# Designing a minibinder for the acetolactate synthase small subunit

The target is the acetolactate synthase small subunit from Bacillota.

Target sequence: MKHLHVLTVLVENNAGVLSRVAGLFARRAYNIDSLSVGETEDPAKSRMTIATHADDATLTQIKHQLAKLNEVLEIAELNKENAALREHVLIKVAAKERSAVMEICDIFRARIVDISRETLTAELTGGPSKINAFIDQLEQHEIKDLVRTGLTGLPRG

Starting binder: GDAEAAEAERIALELVELMEQFPADSPEFKKLKAELKRLAKKTGNPKVANMDFIARILVVAHEMKKQGKLRNLNMRNDPRFLQ

Backbone model:
């Protein structure tokens, strides 16, 4: 059974590791839904967050292959119980039913960041299910444009 | 059908493997990337879209080589963002 898995990967902060991760996923035909990377509090280290749909055997292979890379320092799996998982979305929606769109934004606690004659643009940061539900609700109102960052996360505690 | 989807998947993997052999700013890389994007758009096949996403990561990796460090990067493999 393929399920969504989220890996956090601590790496040495050099550009070579991104190329090696991409090559690994390509040569083994692994799925990759999103990739986020940025510096940690130690500027010599960066953290990648990789979201992938995989079965258990494939996920085990992915973890083993990542661990072989010299730049990889730590690998862990994140889930909603053990981590803060967040994604940011910007979504531009037609303003034909402005009050209805604003009500959806209020319910999800999304922030309206731009208003024009023809559109409303909202931002939301949240977990995967909240982001997806927000987008699903707004699909009834003609989405003009949508930008998603992909997941990032840190373990809880 | 399944045979057509499998063929597109094989072509996409071959394109990415060839792209790895060329500098990302080379004419060869750019031509292969354009062909892969066309294939992903034409077929709508998730596995081909995955290969196109990986190719986009390779472009970013090349650009970062000049800096010697990873920069902040957020990328989603979402068909809406492949066009």
């Amino acid at each position: 059974m393929k399920h969504l898995h989220v890996l956090t990967v601590l790496v040495e902060n050099n550009a070579g590791v991104l190329s090696r991760v991409a090559g690994l996923f390509a040569r083994r035909a692994y799925n990759i839904d999103s990739l986020s990377v940025g510096e940690t509090e130690d500027p010599a280290k960066s953290r990648m967050t990789i979201a992938t749909h995989a079965d258990d055997a494939t996920l085990t292979q992915i973890k083993h292959q990542l661990a072989k890379l010299n730049e990889v320092l730590e690998i862990a799996e994140l889930n909603k119980e053990n981590a803060a998982l967040r994604e940011h979305v910007l979504i531009k929606v037609a303003a034909k039913e402005r009050s209805a769109v604003m009500e959806i934004c209020d319910i999800f606690r999304a922030r309206i960041v731009d208003i024009s004659r023809e559109t409303l643009t909202a931002e939301l940061t949240g977990g995967p299910s909240k982001i997806n539900a927000f987008i699903d609700q707004l699909e009834q109102h003609e989405i003009k444009d949508l930008v998603r960052t992909g997941l990032t996360g840190l373990p809880r505690g | 059908g399944d045979a057509e989807a499998a063929e597109a998947e094989r072509i996409a993997l071959e394109l990415v493997e060839l792209m790895e052999q060329f500098p990302a700013d080379s004419p060869e890389f750019k031509k292969l990337k354009a062909e892969l994007k066309r294939l992903a758009k034409k077929t709508g096949n998730p596995k081909v879209a995955n290969m196109d996403f990986i190719a986009r990561i390779l472009v970013v990796a090349h650009e970062m080589k000049k800096q010697g460090k990873l920069r902040n990067l957020n990328m989603r493999n979402d068909p809406r963002f492949l066009q």

All structures and binding outcomes here are computed, not measured.

## Step 1: L58F, K65Q, N77D

In the binder, L58 rests on target A22, K65 grazes target A15, and N77 hydrogen-bonds to the backbone of target I32 and D33. With these changes, predicted binding is much weaker, and no reliable pose emerges. Phenylalanine may be too bulky against A22, while aspartate loses the amide's hydrogen-bond donor and brings negative charge next to D33.

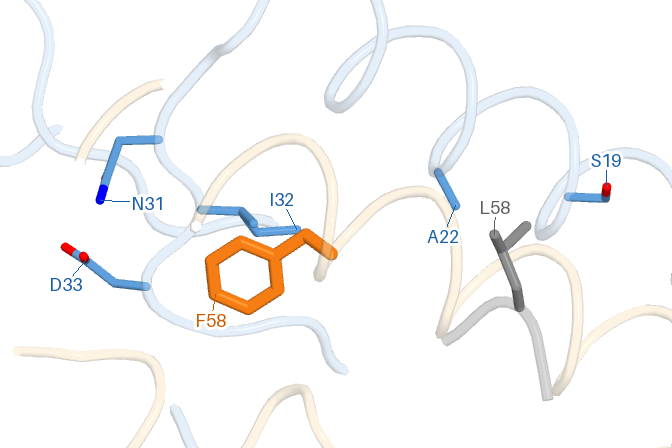
L58F overlaid on the earlier pose near target S19 and A22, with the old side chain gray, the new one orange and target residues blue. Throughout, dashed lines are the polar contacts of just the one model drawn; only those that persist from model to model count as bonds in the text.

## Step 2: A61Y, G68Y

Binder A61 sits against target L18 and S19 in a helix, and G68 skims the target's N13–A15 loop. Predicted binding weakens sharply, leaving the binder's position uncertain. Both original residues are tiny, so there may be no room for a tyrosine at one or both sites.

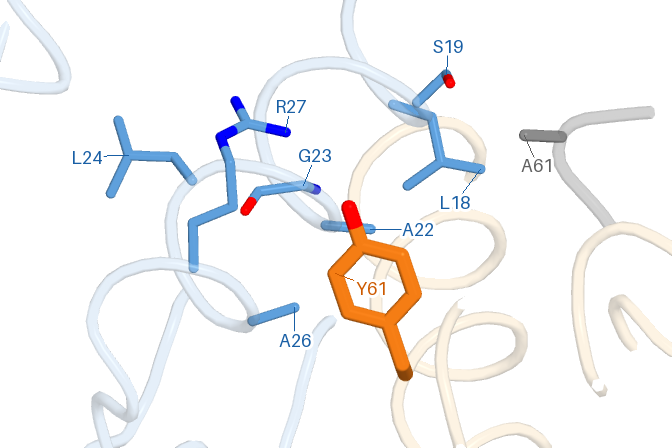
A61Y overlaid on the earlier pose, with target L18, S19 and A22.

## Step 3: G68T, N72E, F81I

Binder G68 and N72 lie lightly against target N13–A15 and V37–E39 respectively, while F81 packs against target L146. The result is far weaker predicted binding, with no dependable pose. Threonine may restrict a loop that needs glycine's flexibility, and glutamate could repel target E39.

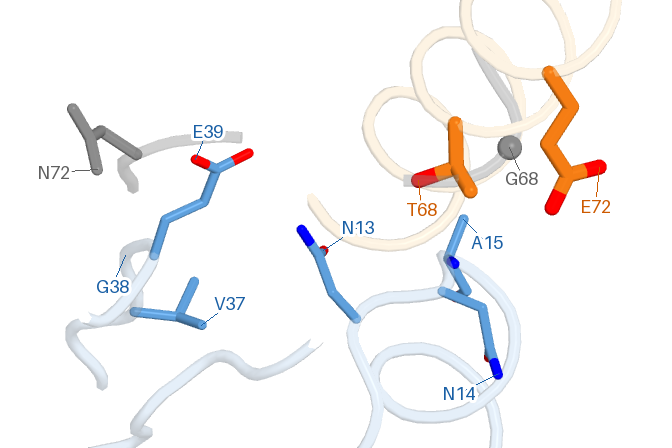
N72E and G68T overlaid on the earlier pose, near target N13–A15 and V37–E39.

## Step 4: N50L, A61F, N77P

Binder N50 hydrogen-bonds to the backbone of target Y30 and I32, N77 does so with I32 and D33, and A61 meets target L18 and S19. Predicted binding is much weaker, and the model cannot place the binder with confidence. Leucine and proline cannot reproduce asparagine's hydrogen bonding, and a ring at 61 may again be too large.

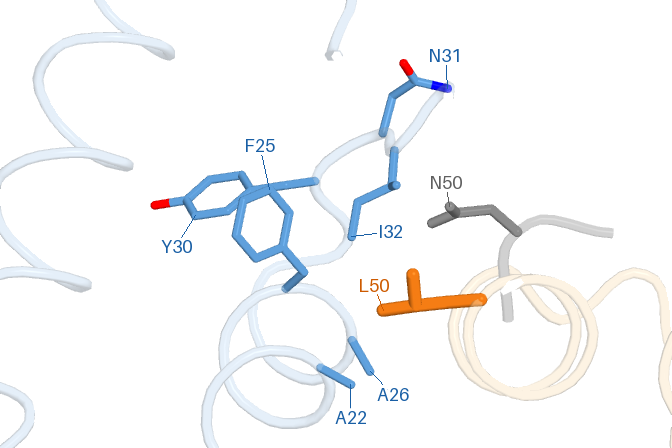
N50L beside target Y30, N31 and I32.

## Step 5: L13I, V16A

L13 and V16, in the binder's first helix, only brush target A26. Together the changes make predicted binding far weaker, with no trustworthy pose. Such faint contacts don't explain the loss, though trimming V16 might loosen the binder's own packing.

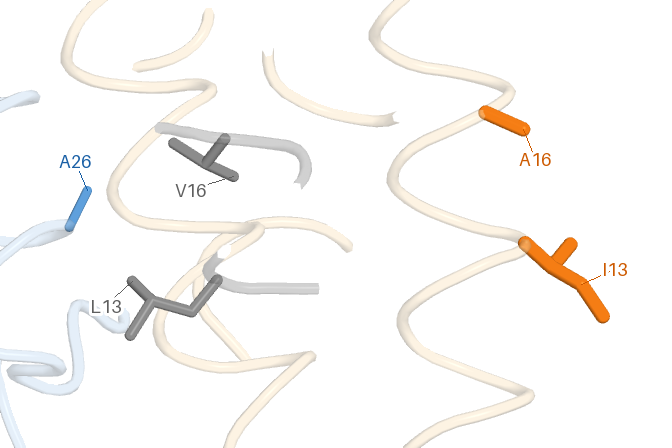
L13I and V16A overlaid on the earlier pose, near target A26.

## Step 6: L13I, N77I

Binder L13 is just within reach of target A26, and N77 bonds to the backbone of target I32 and D33. This pair gives much weaker predicted binding and an unresolved pose. Isoleucine at 77 has no polar group to offer the target backbone, which is a plausible cause.

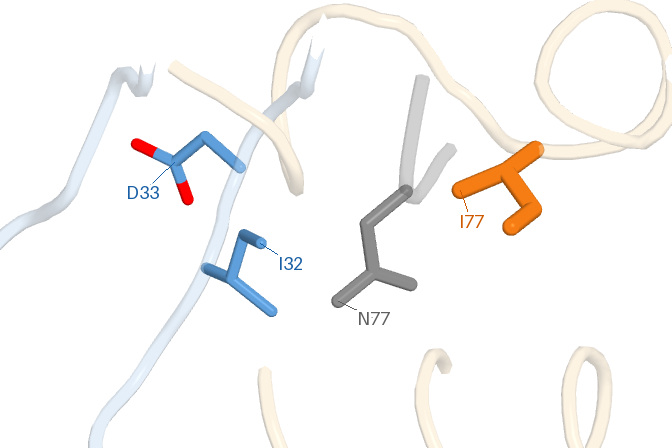
N77I overlaid on the earlier pose, beside target I32 and D33.

## Step 7: K69L, L73W

Binder K69 leans on target N13. L73, in the binder's strand, contacts target L18, L35 and V37 and pairs with the V37 backbone. Predicted binding becomes far weaker, and no convincing complex forms. Tryptophan is hydrophobic, but it may overfill the site and pry the strands apart.

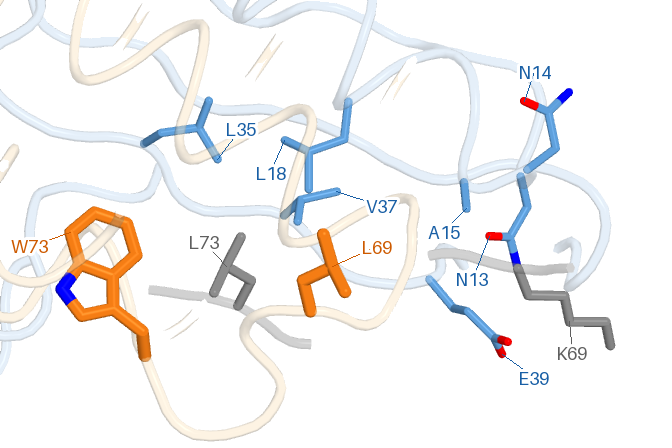
L73W and K69L overlaid on the earlier pose, with target N13, L18, L35 and V37.

## Step 8: F53I, D78H

Binder F53 packs against target I32, and D78 makes glancing contact with target R148. Predicted binding is much weaker. I53 still meets I32, H78 has no lasting contact, and binder M64, L70 and N72 even gain interactions. The contacts leave the drop largely unexplained, although losing an aromatic surface or an acid near R148 could matter.

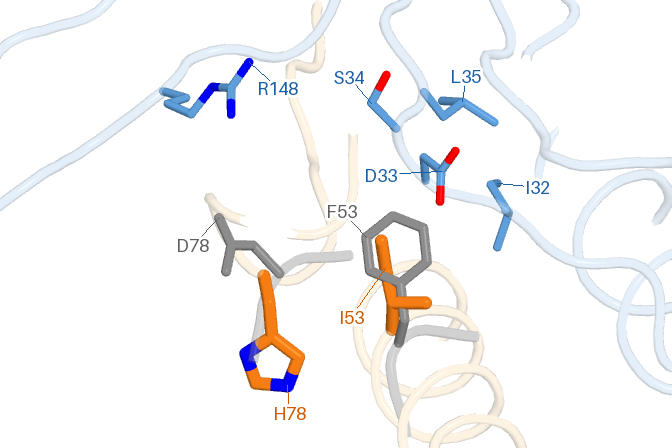
F53I and D78H, with target I32 and R148.

## Step 9: N74K, R76P, R80Q

Binder N74 touches target T149. R76 lies against target S34, R148 and G150 and forms a salt bridge with target E87, while R80 forms one with target E139. The variant has far weaker predicted binding and no settled pose. Neither replacement for arginine can keep a salt bridge, and proline probably distorts the strand too.

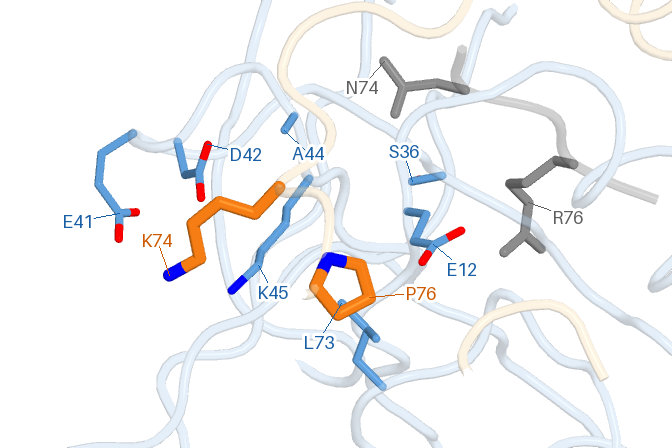
R76P and N74K overlaid on the earlier pose, with target residues including E12, S36 and E41.

## Step 10: L70D, N72S, N74I

Binder L70 covers target V17, L18 and V37 and makes a backbone hydrogen bond to target N13. N72 grazes target V37–E39, and N74 rests on T149. Here predicted binding is much weaker. I74 adds contact with target S36 and S72 stays peripheral, but D70 retains only a faint touch on N13. Replacing a hydrophobic anchor with a charge is the likeliest cost.

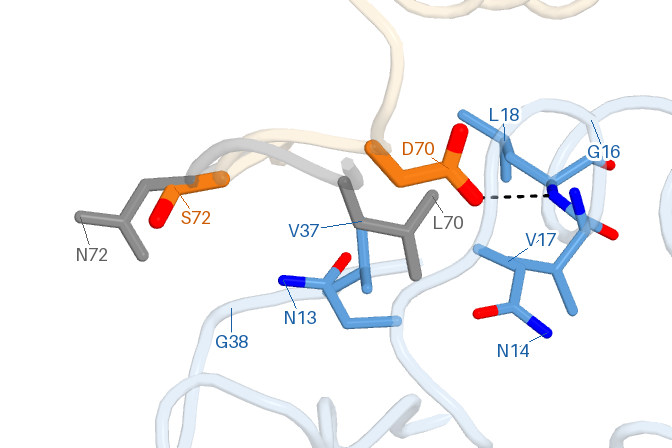
L70D and N72S, with target N13, V17, L18 and V37.

## Step 11: R71G, N74S

Binder R71 has only marginal contact with target V37, and N74 packs against target T149. Predicted binding is stronger, so both changes enter the working design, replacing the start as the comparison.

S74 now hydrogen-bonds to the T149 backbone, while G71 remains marginal. Elsewhere, binder F53 reaches target S34, I57 reaches L35, and M64 reaches L18. A short hydroxyl side chain may suit T149, and glycine may let the loop settle, but their effects cannot be separated.

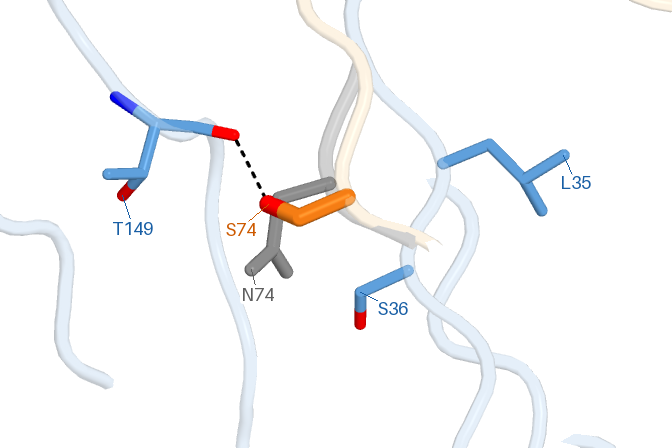
N74S with target L35, S36 and T149.

## Step 12: A61V, L73N

Binder A61 faces target L18 and S19, and L73 packs against target L35 and V37 while pairing with the V37 backbone. Compared with the working design, predicted binding is far weaker and the pose unreliable. Asparagine puts a polar group on a greasy patch, and even valine may crowd position 61.

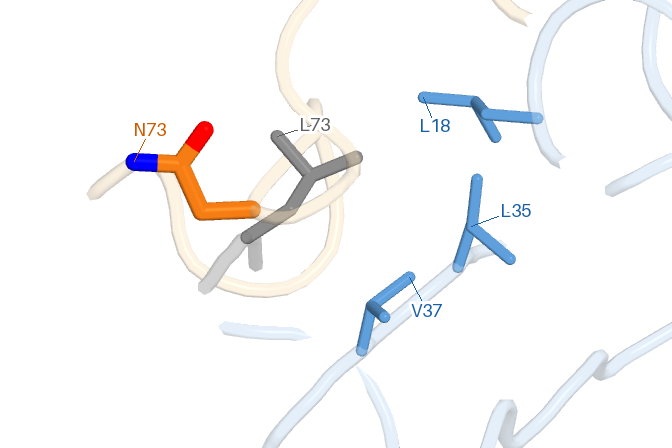
L73N overlaid on the earlier pose, with target L18, L35 and V37.

## Step 13: I57L, M75W

Binder I57 nestles against target L18, A22 and L35, and M75 pairs backbone to backbone with L35. Much weaker predicted binding follows, with no well-defined pose. Leucine's different branching may fit poorly, or tryptophan's bulk may disturb the strand pairing.

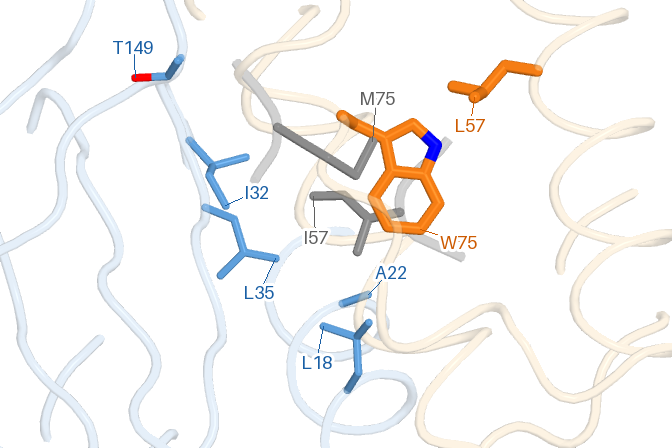
I57L and M75W overlaid on the earlier pose, with target L18, A22 and L35.

## Step 14: I57G, L70E, R80N

Binder I57 contacts target L18, A22 and L35, L70 contacts target N13, V17 and V37, and R80 now rests on target L146. Predicted binding weakens greatly, and the binder finds no clear placement. Glycine removes a hydrophobic side chain and tends to destabilize helices, while glutamate probably suits position 70 no better than aspartate.

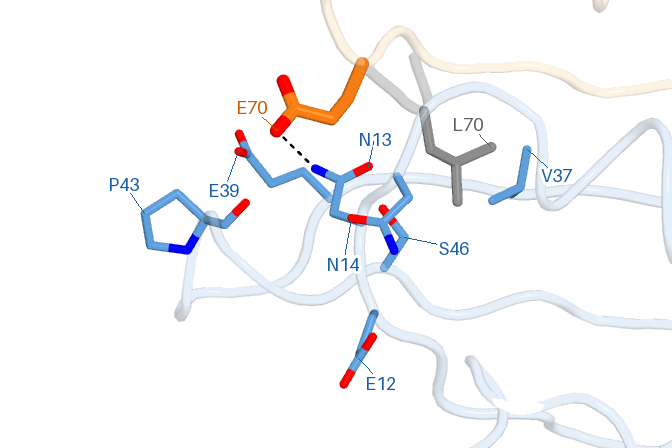
L70E with target N13, V37 and E39.

## Step 15: K33M, M64F

Binder K33, in the second helix, has no persistent target contact, while M64 lies against target L18. The pair yields stronger predicted binding and joins the working design.

F64 keeps the L18 contact, and binder V60 now meets L18 too. The ring may cover that hydrophobic residue more fully. M33 stays clear of the target, though it could contribute through the binder's fold.

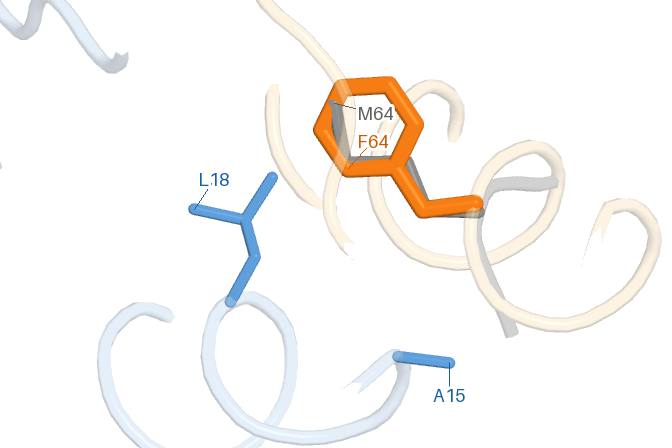
M64F with target A15 and L18.

## Step 16: F53N, G68A, N77K

Binder F53 packs against target I32 and S34, G68 skims target A15, and N77 bonds to the I32 and D33 backbone. Predicted binding ends up much weaker. N53 trades its packing for a hydrogen bond to the I32 backbone, and A68 still only skims A15. K77 gains a salt bridge to D33 but loses the hydrogen bond to I32. The new polar contacts apparently fail to repay what is lost.

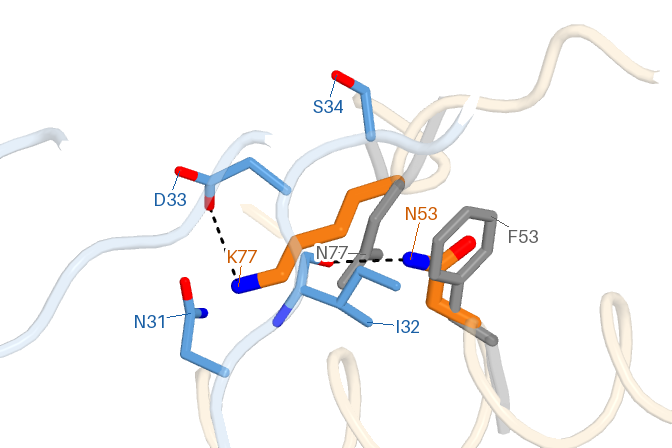
N77K and F53N beside target N31–S34.

## Step 17: L13I, M51Q, K65E

Binder L13 brushes target A26 and R27, and M51 rests on target A26 and A29. K65 by now touches target G16 and hydrogen-bonds to S19. Predicted binding is stronger, and all three changes are kept.

Q51 adds a hydrogen bond to the A26 backbone, and E65 keeps the S19 bond while also packing against target A15. Either could help. I13 remains peripheral, and binder V60 loses its L18 contact. Since L13I is tolerated here, V16A and N77I look like the costlier changes in steps 5 and 6, although the background differs.

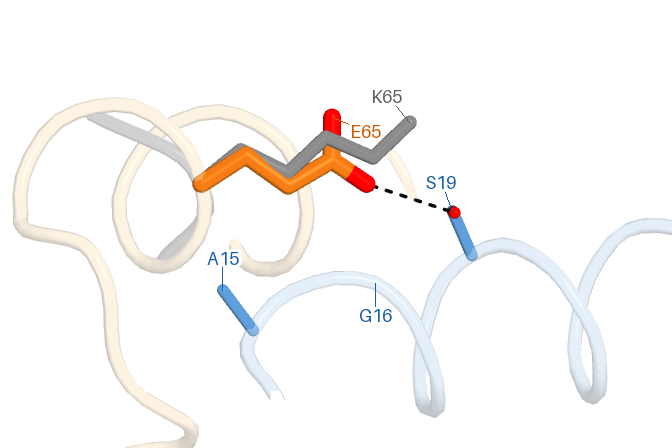
K65E with target A15, G16 and S19.

## Step 18: L73D, M75R

Binder L73 and M75 pair with the backbone of target V37 and L35, and L73 also packs against both residues. Predicted binding is far weaker, with no credible pose, so the working design stays. Charges are probably costly to bury along this hydrophobic strand.

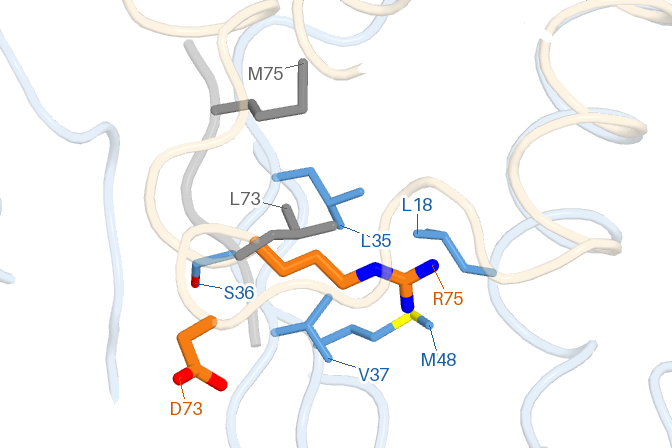
L73D and M75R overlaid on the earlier pose, with target L18 and L35–V37.

## The final design

The best design comes from step 17 and carries L13I, K33M, M51Q, M64F, K65E, R71G and N74S. Its predicted binding is much stronger than the start's, and its interface is modelled with confidence.

Final binder: GDAEAAEAERIAIELVELMEQFPADSPEFKKLMAELKRLAKKTGNPKVANQDFIARILVVAHEFEKQGKLGNLSMRNDPRFLQ

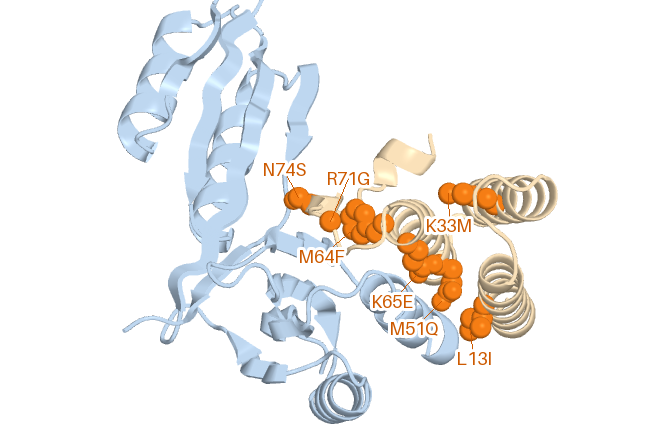
The final complex, with the target pale blue, the binder pale orange and changed side chains as orange spheres.

## What this target wants

The predictions favor a hydrophobic face over target L18, A22, I32, L35 and V37, supplied by binder F53, I54, I57, L58, F64, L70 and L73, with a small alanine at 61. Binder L73 and M75 pair with the target's strand.

Around that core, they favor neutral polar side chains that reach the target backbone: binder N50 to Y30 and I32, Q51 to A26, S74 to T149, and N77 to I32. At the rim, binder E65 hydrogen-bonds to target S19, while binder E20, R76 and R80 form salt bridges with target R27, E87 and D145 respectively.

They disfavor extra bulk at binder positions 58, 61, 73 and 75, polar or charged residues at 53, 70 and 73, proline at 76, and replacing N77 or G68. Every variant combined changes, so these single-position preferences remain inferences.